User: The target is a bacterial PIN domain-containing protein: MKVVFDSNILIAALLFPGGRAEAAVANILDGVDDLLISRPIIQEVLSVLATKFSRDKEEFSRVAVVLGEMGELVEPSRRLSVFRDEPDNRILECAVEGEAEAIVTGDKTMLAVGEYEGIRLITLADYLGKPRGGKKRRP

The starting binder is a nanobody: QWQLVESGGGLVQAGGSLRLSCTASGFISRSTSMGWYRQTAGNEREWVAFINVLGFANYADSVKGRFTISRDNAKNTVYLQMNSLKPEDTAVYYCAAYDYNGSYSSWGQGTPVTVSS

The two are predicted to dock like this:
Amino acid sequence: MKVVFDSNILIAALLFPGGRAEAAVANILDGVDDLLISRPIIQEVLSVLATKFSRDKEEFSRVAVVLGEMGELVEPSRRLSVFRDEPDNRILECAVEGEAEAIVTGDKTMLAVGEYEGIRLITLADYLGKPRGGKKRRP
Amino acid sequence: QWQLVESGGGLVQAGGSLRLSCTASGFISRSTSMGWYRQTAGNEREWVAFINVLGFANYADSVKGRFTISRDNAKNTVYLQMNSLKPEDTAVYYCAAYDYNGSYSSWGQGTPVTVSS
């Protein structure tokens, strides 16, 4: 399945062990699902890490490289204004351009939309609960 | 199922250093996060440090700058270098691993660390 992760999922996977965000990233690393990502999403992740968590410049560069290599880099051509929070629009633009099947998010405003242009907006719990066969997924 | 075996605990003076090791028997996938918890008598286990599935180390605020976690995948081993030890670091230290591929979690037996003043 082609998916986009909300920036907060990527941030949580980088910072907190043993959680659902890390399990979602493990699905991508194991080839169960394909991650779509964009430069605005990477920039939002780095911005939050720089503001809230002291990291050195080499670690920021390594984060950017790892995120870009883990996913398929998409360059959105559309500018959307569906959400009041602009980073949420950058997530939606990535999903639209990459023809994602789902956006994984905890944001209640995004979840209330439910579906946009055939793209489902689902919780992290719903994403991890989907059957993918065998033991490649489970926290 | 793999087993985790800790070593390196002991008695050390405040300001001193210890290096803990944890070796897993058997296969460990790339989708395994590994790290350390600690526990004092009468309290729940406290997170200390982890290396996540992306290979990034993260630390509890109480140990940042003093402790360093590292992983040697060829040896199936995770290390905790503990420097500038304080009496408050006295605890039983547990290695922990979670394998997202097999949905297993495992704990070691614990290795006691005592830091005297």

Where do they meet?

Model: The site is mostly helical. With each chain numbered sequentially, not by an antibody scheme, the binder's CDR2 sets Leu54 and Phe56 against a hydrophobic patch that includes target Leu14, Val25, Val63 and Val66. Tyr100 in CDR3 hydrogen-bonds to target Glu22, and Ser31 in CDR1 to target Asp30. All structures and binding outcomes here are computed, not measured.

User: What does the first step, N101S, do?

Model: It scores above the start and becomes the incumbent, the design that further changes build on. In CDR3, Asn101 only grazes target Asp30 and Lys136, and the smaller serine has no lasting contact, so the contacts do not explain the gain.

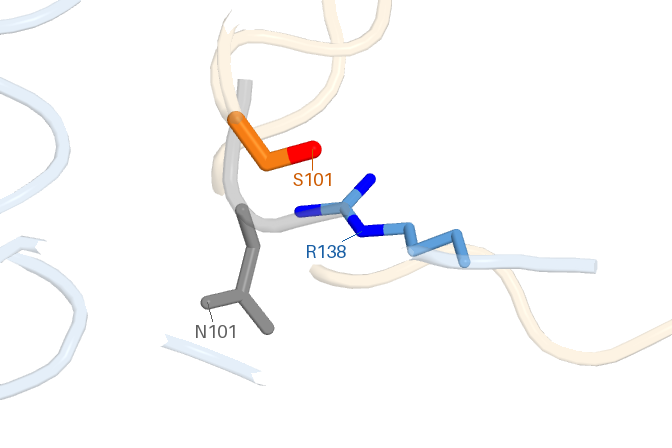
N101S near target Arg138, with the old binder laid onto the new pose, the old side chain gray, the new orange and target residues blue. The close-ups each come from a single predicted structure, whose polar contacts are dashed; a bond that most other predictions lack is treated as absent in the text.

User: What about R30F, F50M and F56V together?

Model: Computed binding goes down sharply. In the incumbent, Arg30 meets target Leu29, Phe50 rests against target Pro17, and Phe56 covers the patch around target Leu14. The variant cannot be placed reliably. Losing the CDR2 rings may remove important hydrophobic surface, but no single change can be blamed.

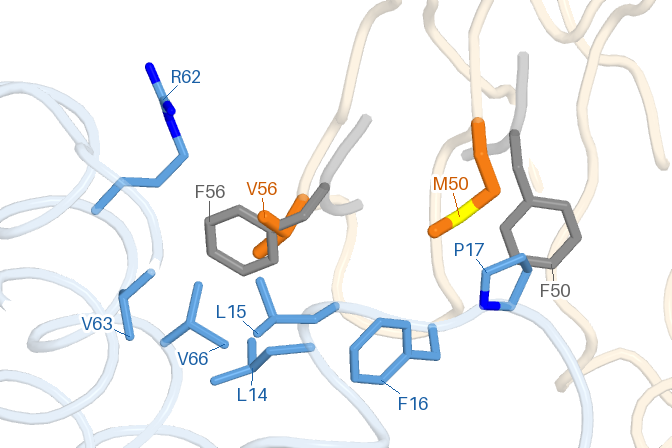
F56V and F50M with target Leu14, Pro17, Val63 and Val66.

User: And D99G?

Model: It scores below the incumbent. Neither residue at this CDR3 position holds on to the target, yet the binder shifts. Despite new contacts elsewhere, its Val53 and Tyr100 lose hydrogen bonds to target Glu22 and Gly18, respectively. Glycine may loosen the loop that positions them.

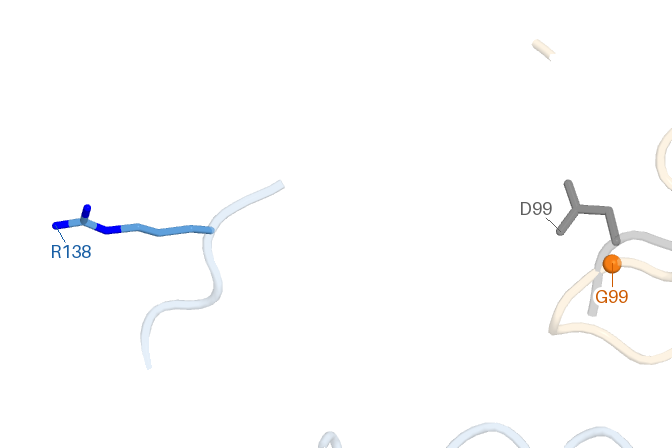
D99G with target Arg138.

User: How do F56D, N58M and Y100R fare?

Model: They score far below the incumbent, and the pose is uncertain. They remove the binder's Phe56 ring from the hydrophobic patch, its Asn58 amide from target Leu14 and Arg55, and its Tyr100 ring from target Gly18, Glu22 and Ala23. Charged groups are costly to bury, which may contribute.

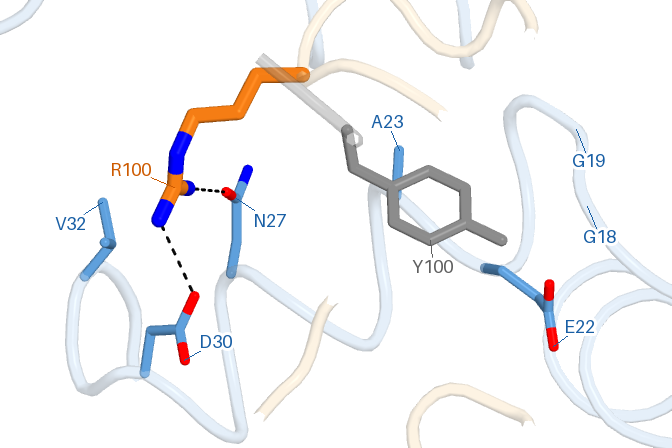
Y100R with target Gly18, Glu22, Ala23 and Asp30.

User: What happens with N52G, V53I and Y100H?

Model: Computed binding goes up, and all three are carried forward. Binder Gly52 gives up asparagine's hydrogen bonds to the backbone of target Ala13 and Leu14. The slightly larger Ile53 keeps valine's contacts and also reaches target Ala26. His100 loses tyrosine's hydrogen bond to target Gly18, keeps the one to Glu22 and likewise touches Ala26. Binder Ser101 now hydrogen-bonds to target Asp30. A closer fit along this helix is plausible, though the credit cannot be divided.

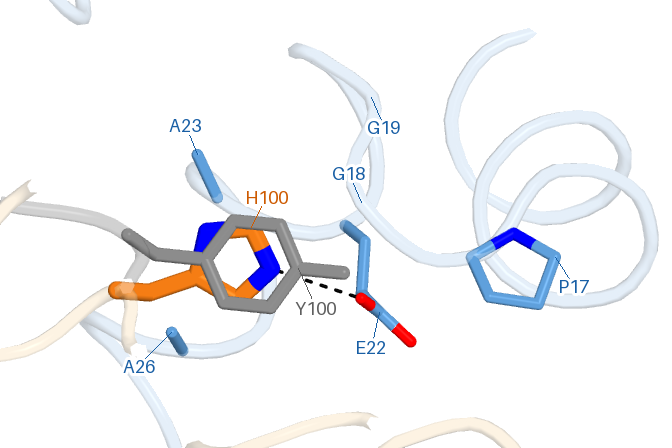
Y100H with target Gly18, Glu22, Ala23 and Ala26.

User: What about L54W with S103A?

Model: The pair scores far below the incumbent, with no dependable model of the complex. Binder Leu54 nestles among target Leu14, Val25, Leu29 and Val66, while Ser103 in CDR3 has no regular partner. Tryptophan may be too bulky for that hollow, although this step does not isolate it.

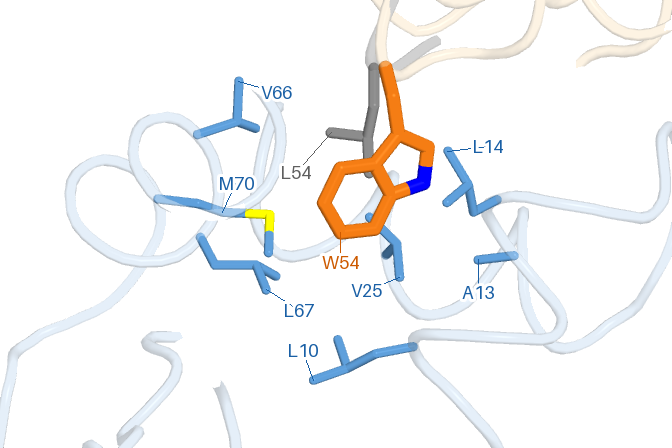
L54W with target Leu14, Val25, Val66 and Met70.

User: And F50L with G52Y?

Model: Computed binding goes down steeply. Binder Leu50 still meets target Pro17, and Tyr52 lies against target Leu14, Leu15 and Pro17, where glycine makes little contact. But the binder moves, and its Ile53 loses the backbone hydrogen bond to target Glu22. The added ring may wedge the loop out of position.

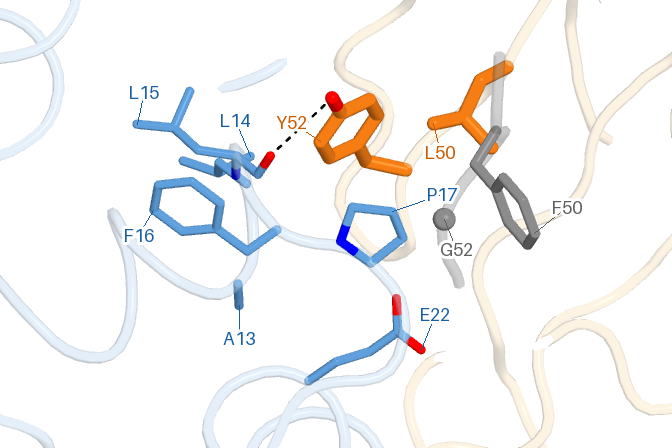
G52Y and F50L with target Leu14, Leu15, Pro17 and Glu22.

User: What does N58I do?

Model: It scores above the incumbent and replaces it. In CDR2, Asn58 hydrogen-bonds to the backbone of target Leu14 and touches Leu15. Isoleucine forfeits that bond and leans on target Pro17, while binder Leu54 gains target Met70 and binder Phe56 gains target Phe53. A nonpolar side chain seems to suit this greasy edge and may help its neighbours settle.

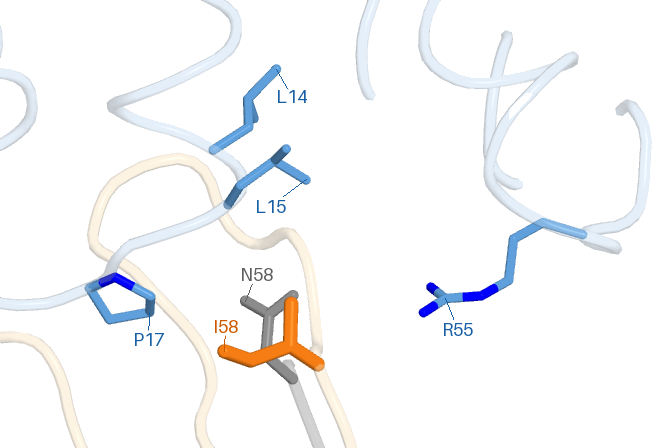
N58I with target Leu14, Leu15, Pro17 and Arg55.

User: How about S31T and S33T?

Model: Computed binding goes up, so both CDR1 changes join the incumbent. Position 31 trades a hydrogen bond to target Asp30 for contact with Ala26. Position 33 goes from skimming target Pro17 to resting on it, and binder Arg30 picks up target Leu29. Threonine's extra methyl group probably fills a small gap at one or both positions.

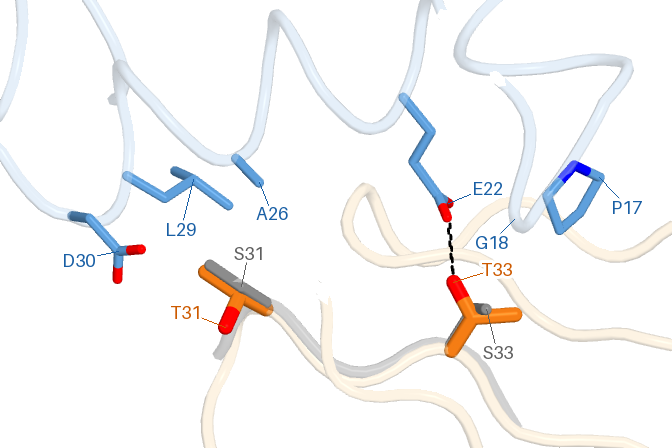
S31T and S33T with target Pro17, Ala26, Leu29 and Asp30.

User: What follows from T31S and H100Q?

Model: This variant scores far below the incumbent. Binder Ser31 swaps target Ala26 for the hydrogen bond to Asp30, while binder Ser101 loses its own bond to that aspartate. Gln100 still hydrogen-bonds to target Glu22 but lacks histidine's contact with Gly18 and Ala23. That suggests the ring's flat surface matters, though the reversion may share the blame.

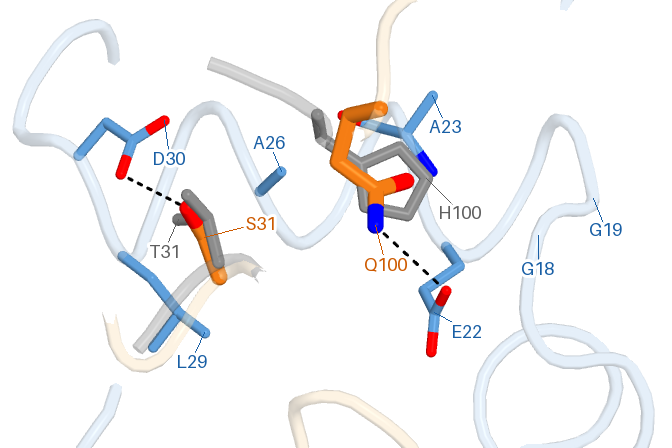
H100Q and T31S with target Gly18, Glu22, Ala26 and Asp30.

User: And T31S, T33R and I53V?

Model: Computed binding goes down a long way, and no trustworthy pose emerges. The incumbent's Thr31 and Ile53 both touch target Ala26, and its Thr33 sits on target Pro17. Serine and valine are accommodated in earlier designs, so the long, charged arginine is the likeliest culprit, though it is not tested alone.

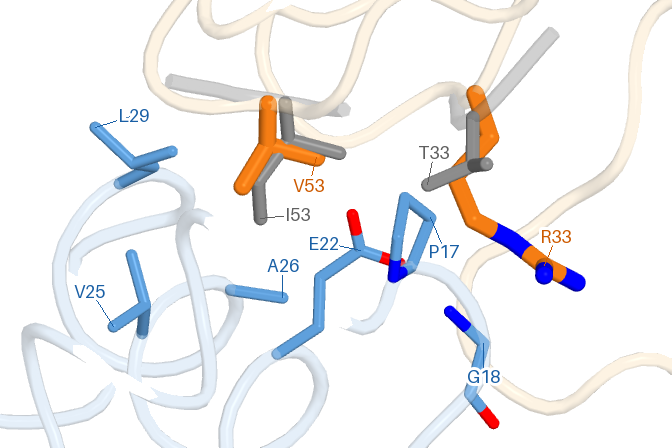
I53V and T33R with target Pro17, Glu22, Val25 and Ala26.

User: What does F56V do by itself?

Model: It scores far below the incumbent. Binder Phe56 spans target Leu14, Leu49, Phe53, Arg55, Glu59 and Val63, whereas valine reaches only Leu14. Being hydrophobic is apparently not enough here without the ring's reach and breadth.

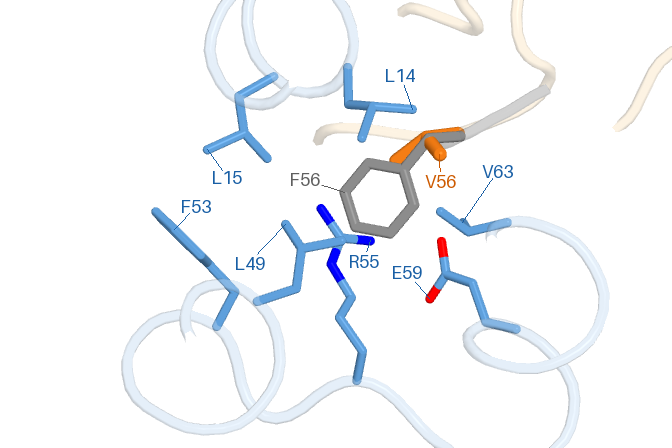
F56V with target Leu14, Leu49, Phe53 and Val63.

User: How do F50L, I53L and A57D turn out?

Model: Computed binding goes down heavily. Binder Leu50 keeps target Pro17, and Leu53 keeps the backbone bond to target Glu22 but loses Val25. Where binder Ala57 makes a backbone hydrogen bond to target Arg55, aspartate instead brings a negative charge close to target Glu59. Repulsion and a looser fit could both contribute.

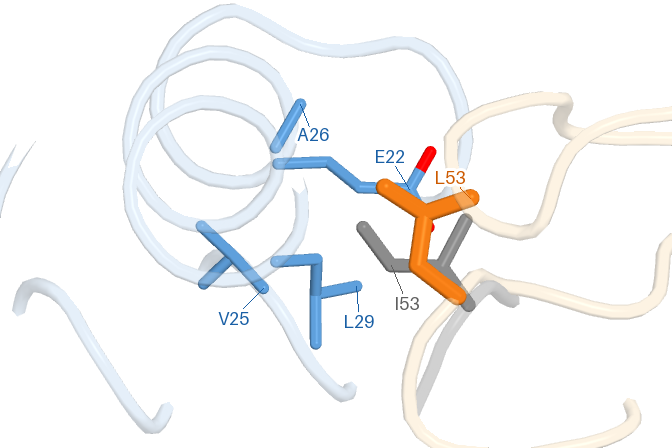
I53L with target Glu22, Val25, Ala26 and Leu29.

User: What about R30Q and F56R?

Model: Together they score far below the incumbent. Binder Gln30 hydrogen-bonds to the backbone of target Leu29 instead of lying against that residue. Arg56 keeps target Leu14 and forms a salt bridge with Glu59, but the ring's other contacts vanish, as does binder Ala57's bond to target Arg55. The salt bridge seems a poor exchange for the hydrophobic fit.

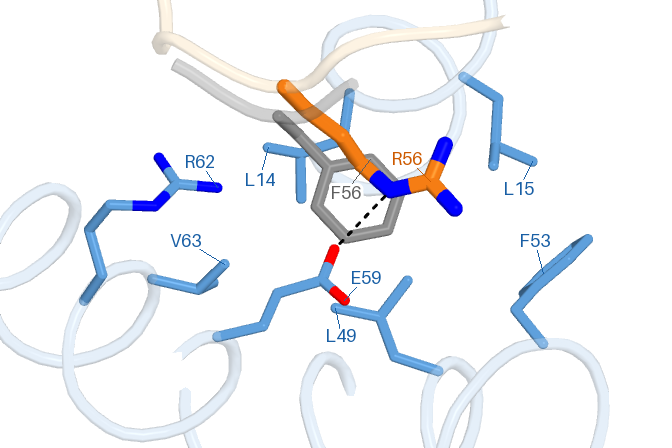
F56R with target Leu14, Phe53, Glu59 and Val63.

User: And L54F?

Model: Computed binding goes down markedly, leaving the binder's placement unresolved. Its Leu54 fits among target Leu14, Val25, Val66 and Met70. As with the earlier tryptophan, the hollow appears too tight for an aromatic ring, and here the change stands alone.

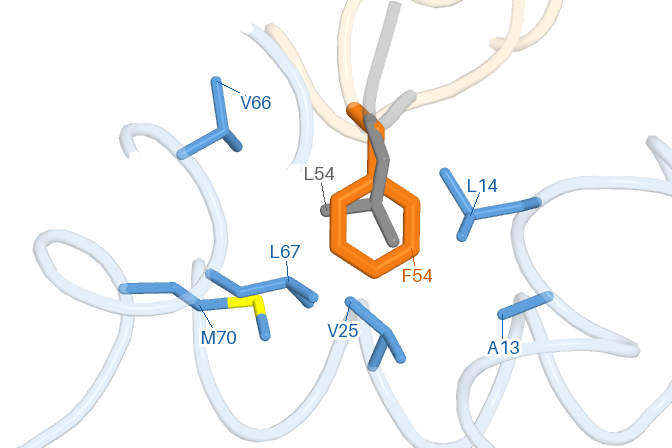
L54F with target Leu14, Val25, Val66 and Met70.

User: What happens with F56S?

Model: It scores below the incumbent. Serine keeps target Leu14 but gives up the ring's wider coverage, hydrogen-bonding to target Glu59 and Arg62 instead. The binder shifts, and its Thr33 leaves target Pro17. The new polar bonds may explain why the loss is smaller than with valine.

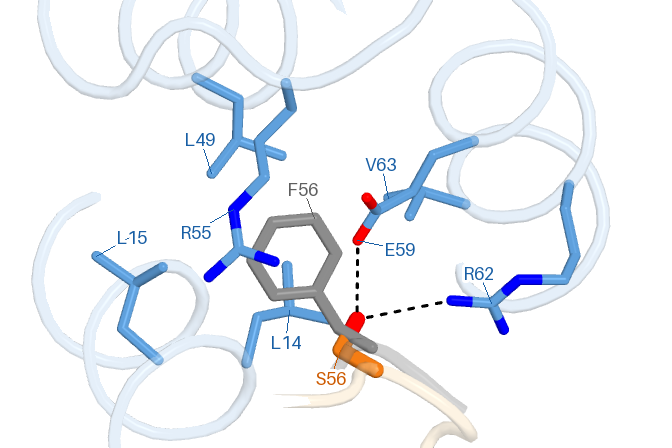
F56S with target Leu14, Glu59, Arg62 and Val63.

User: How does I53R fare?

Model: It scores far below the incumbent and has no convincing bound arrangement. Binder Ile53 lies along target Glu22, Val25, Ala26 and Leu29. Despite the nearby glutamate, this helix face is mostly nonpolar and probably suits a long, charged side chain poorly.

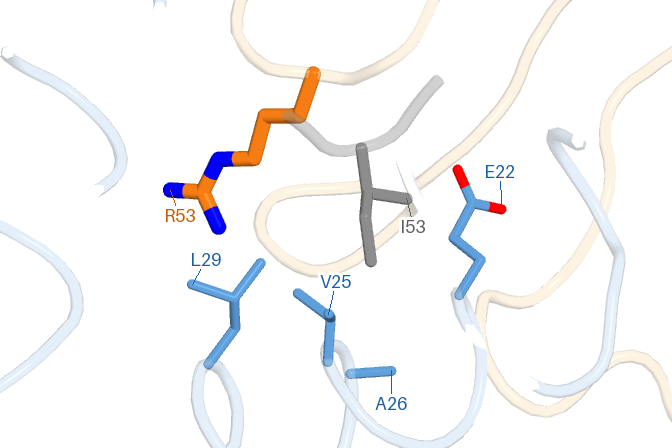
I53R laid onto the earlier design's pose, with target Glu22, Val25, Ala26 and Leu29.

User: And T33A with Y59T?

Model: Computed binding goes down, so the incumbent stays. Binder Ala33 still touches target Pro17, while Thr59 loses tyrosine's faint contact with target Arg55. Binder Ile58 moves from target Pro17 to Phe53. Thinner coverage of the proline may be the cost, but either change could cause it.

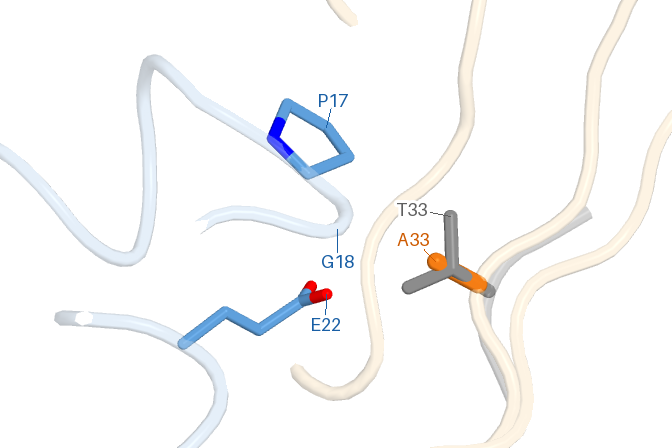
T33A with target Pro17, Gly18 and Glu22.

User: Which design is best overall?

Model: The one carrying S31T, S33T, N52G, V53I, N58I, Y100H and N101S scores far above the start, with a confidently predicted interface: QWQLVESGGGLVQAGGSLRLSCTASGFISRTTTMGWYRQTAGNEREWVAFIGILGFAIYADSVKGRFTISRDNAKNTVYLQMNSLKPEDTAVYYCAAYDHSGSYSSWGQGTPVTVSS

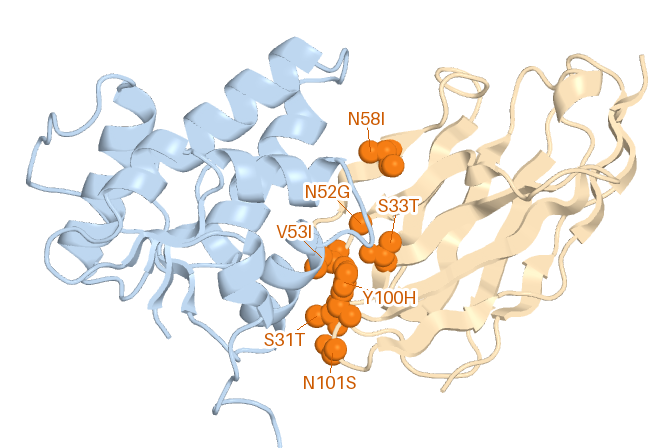
The final complex, with the target pale blue, the binder pale orange and side chains that differ from the start as orange spheres.

User: What does this target want from a binder?

Model: The predictions favor a closely fitted, hydrophobic CDR2. The clearest evidence is for the binder's Phe56, a broad ring across target Leu14, Leu49, Phe53 and Val63, and its Leu54, an aliphatic side chain beside target Val25, Val66 and Met70. Binder Ile53 adds a branched nonpolar side chain along the helix and a backbone hydrogen bond to target Glu22.

Around target Pro17, they favor the binder's Ile58, Phe50 and Thr33, with a small residue at 52. Near target Ala26, they favor binder Thr31 and a ring such as His100 that can hydrogen-bond to target Glu22. Of these, only Ile58 is tested alone. Keeping binder Asp99 and Ser101 is also favored, for less clear reasons.

They argue against aromatic bulk at binder position 54, arginine at 53, glycine at 99, and trading the ring at 56 for a small or charged side chain, even one that gains polar bonds. Less certainly, they disfavor arginine at 33, tyrosine at 52 and a negative charge at 57.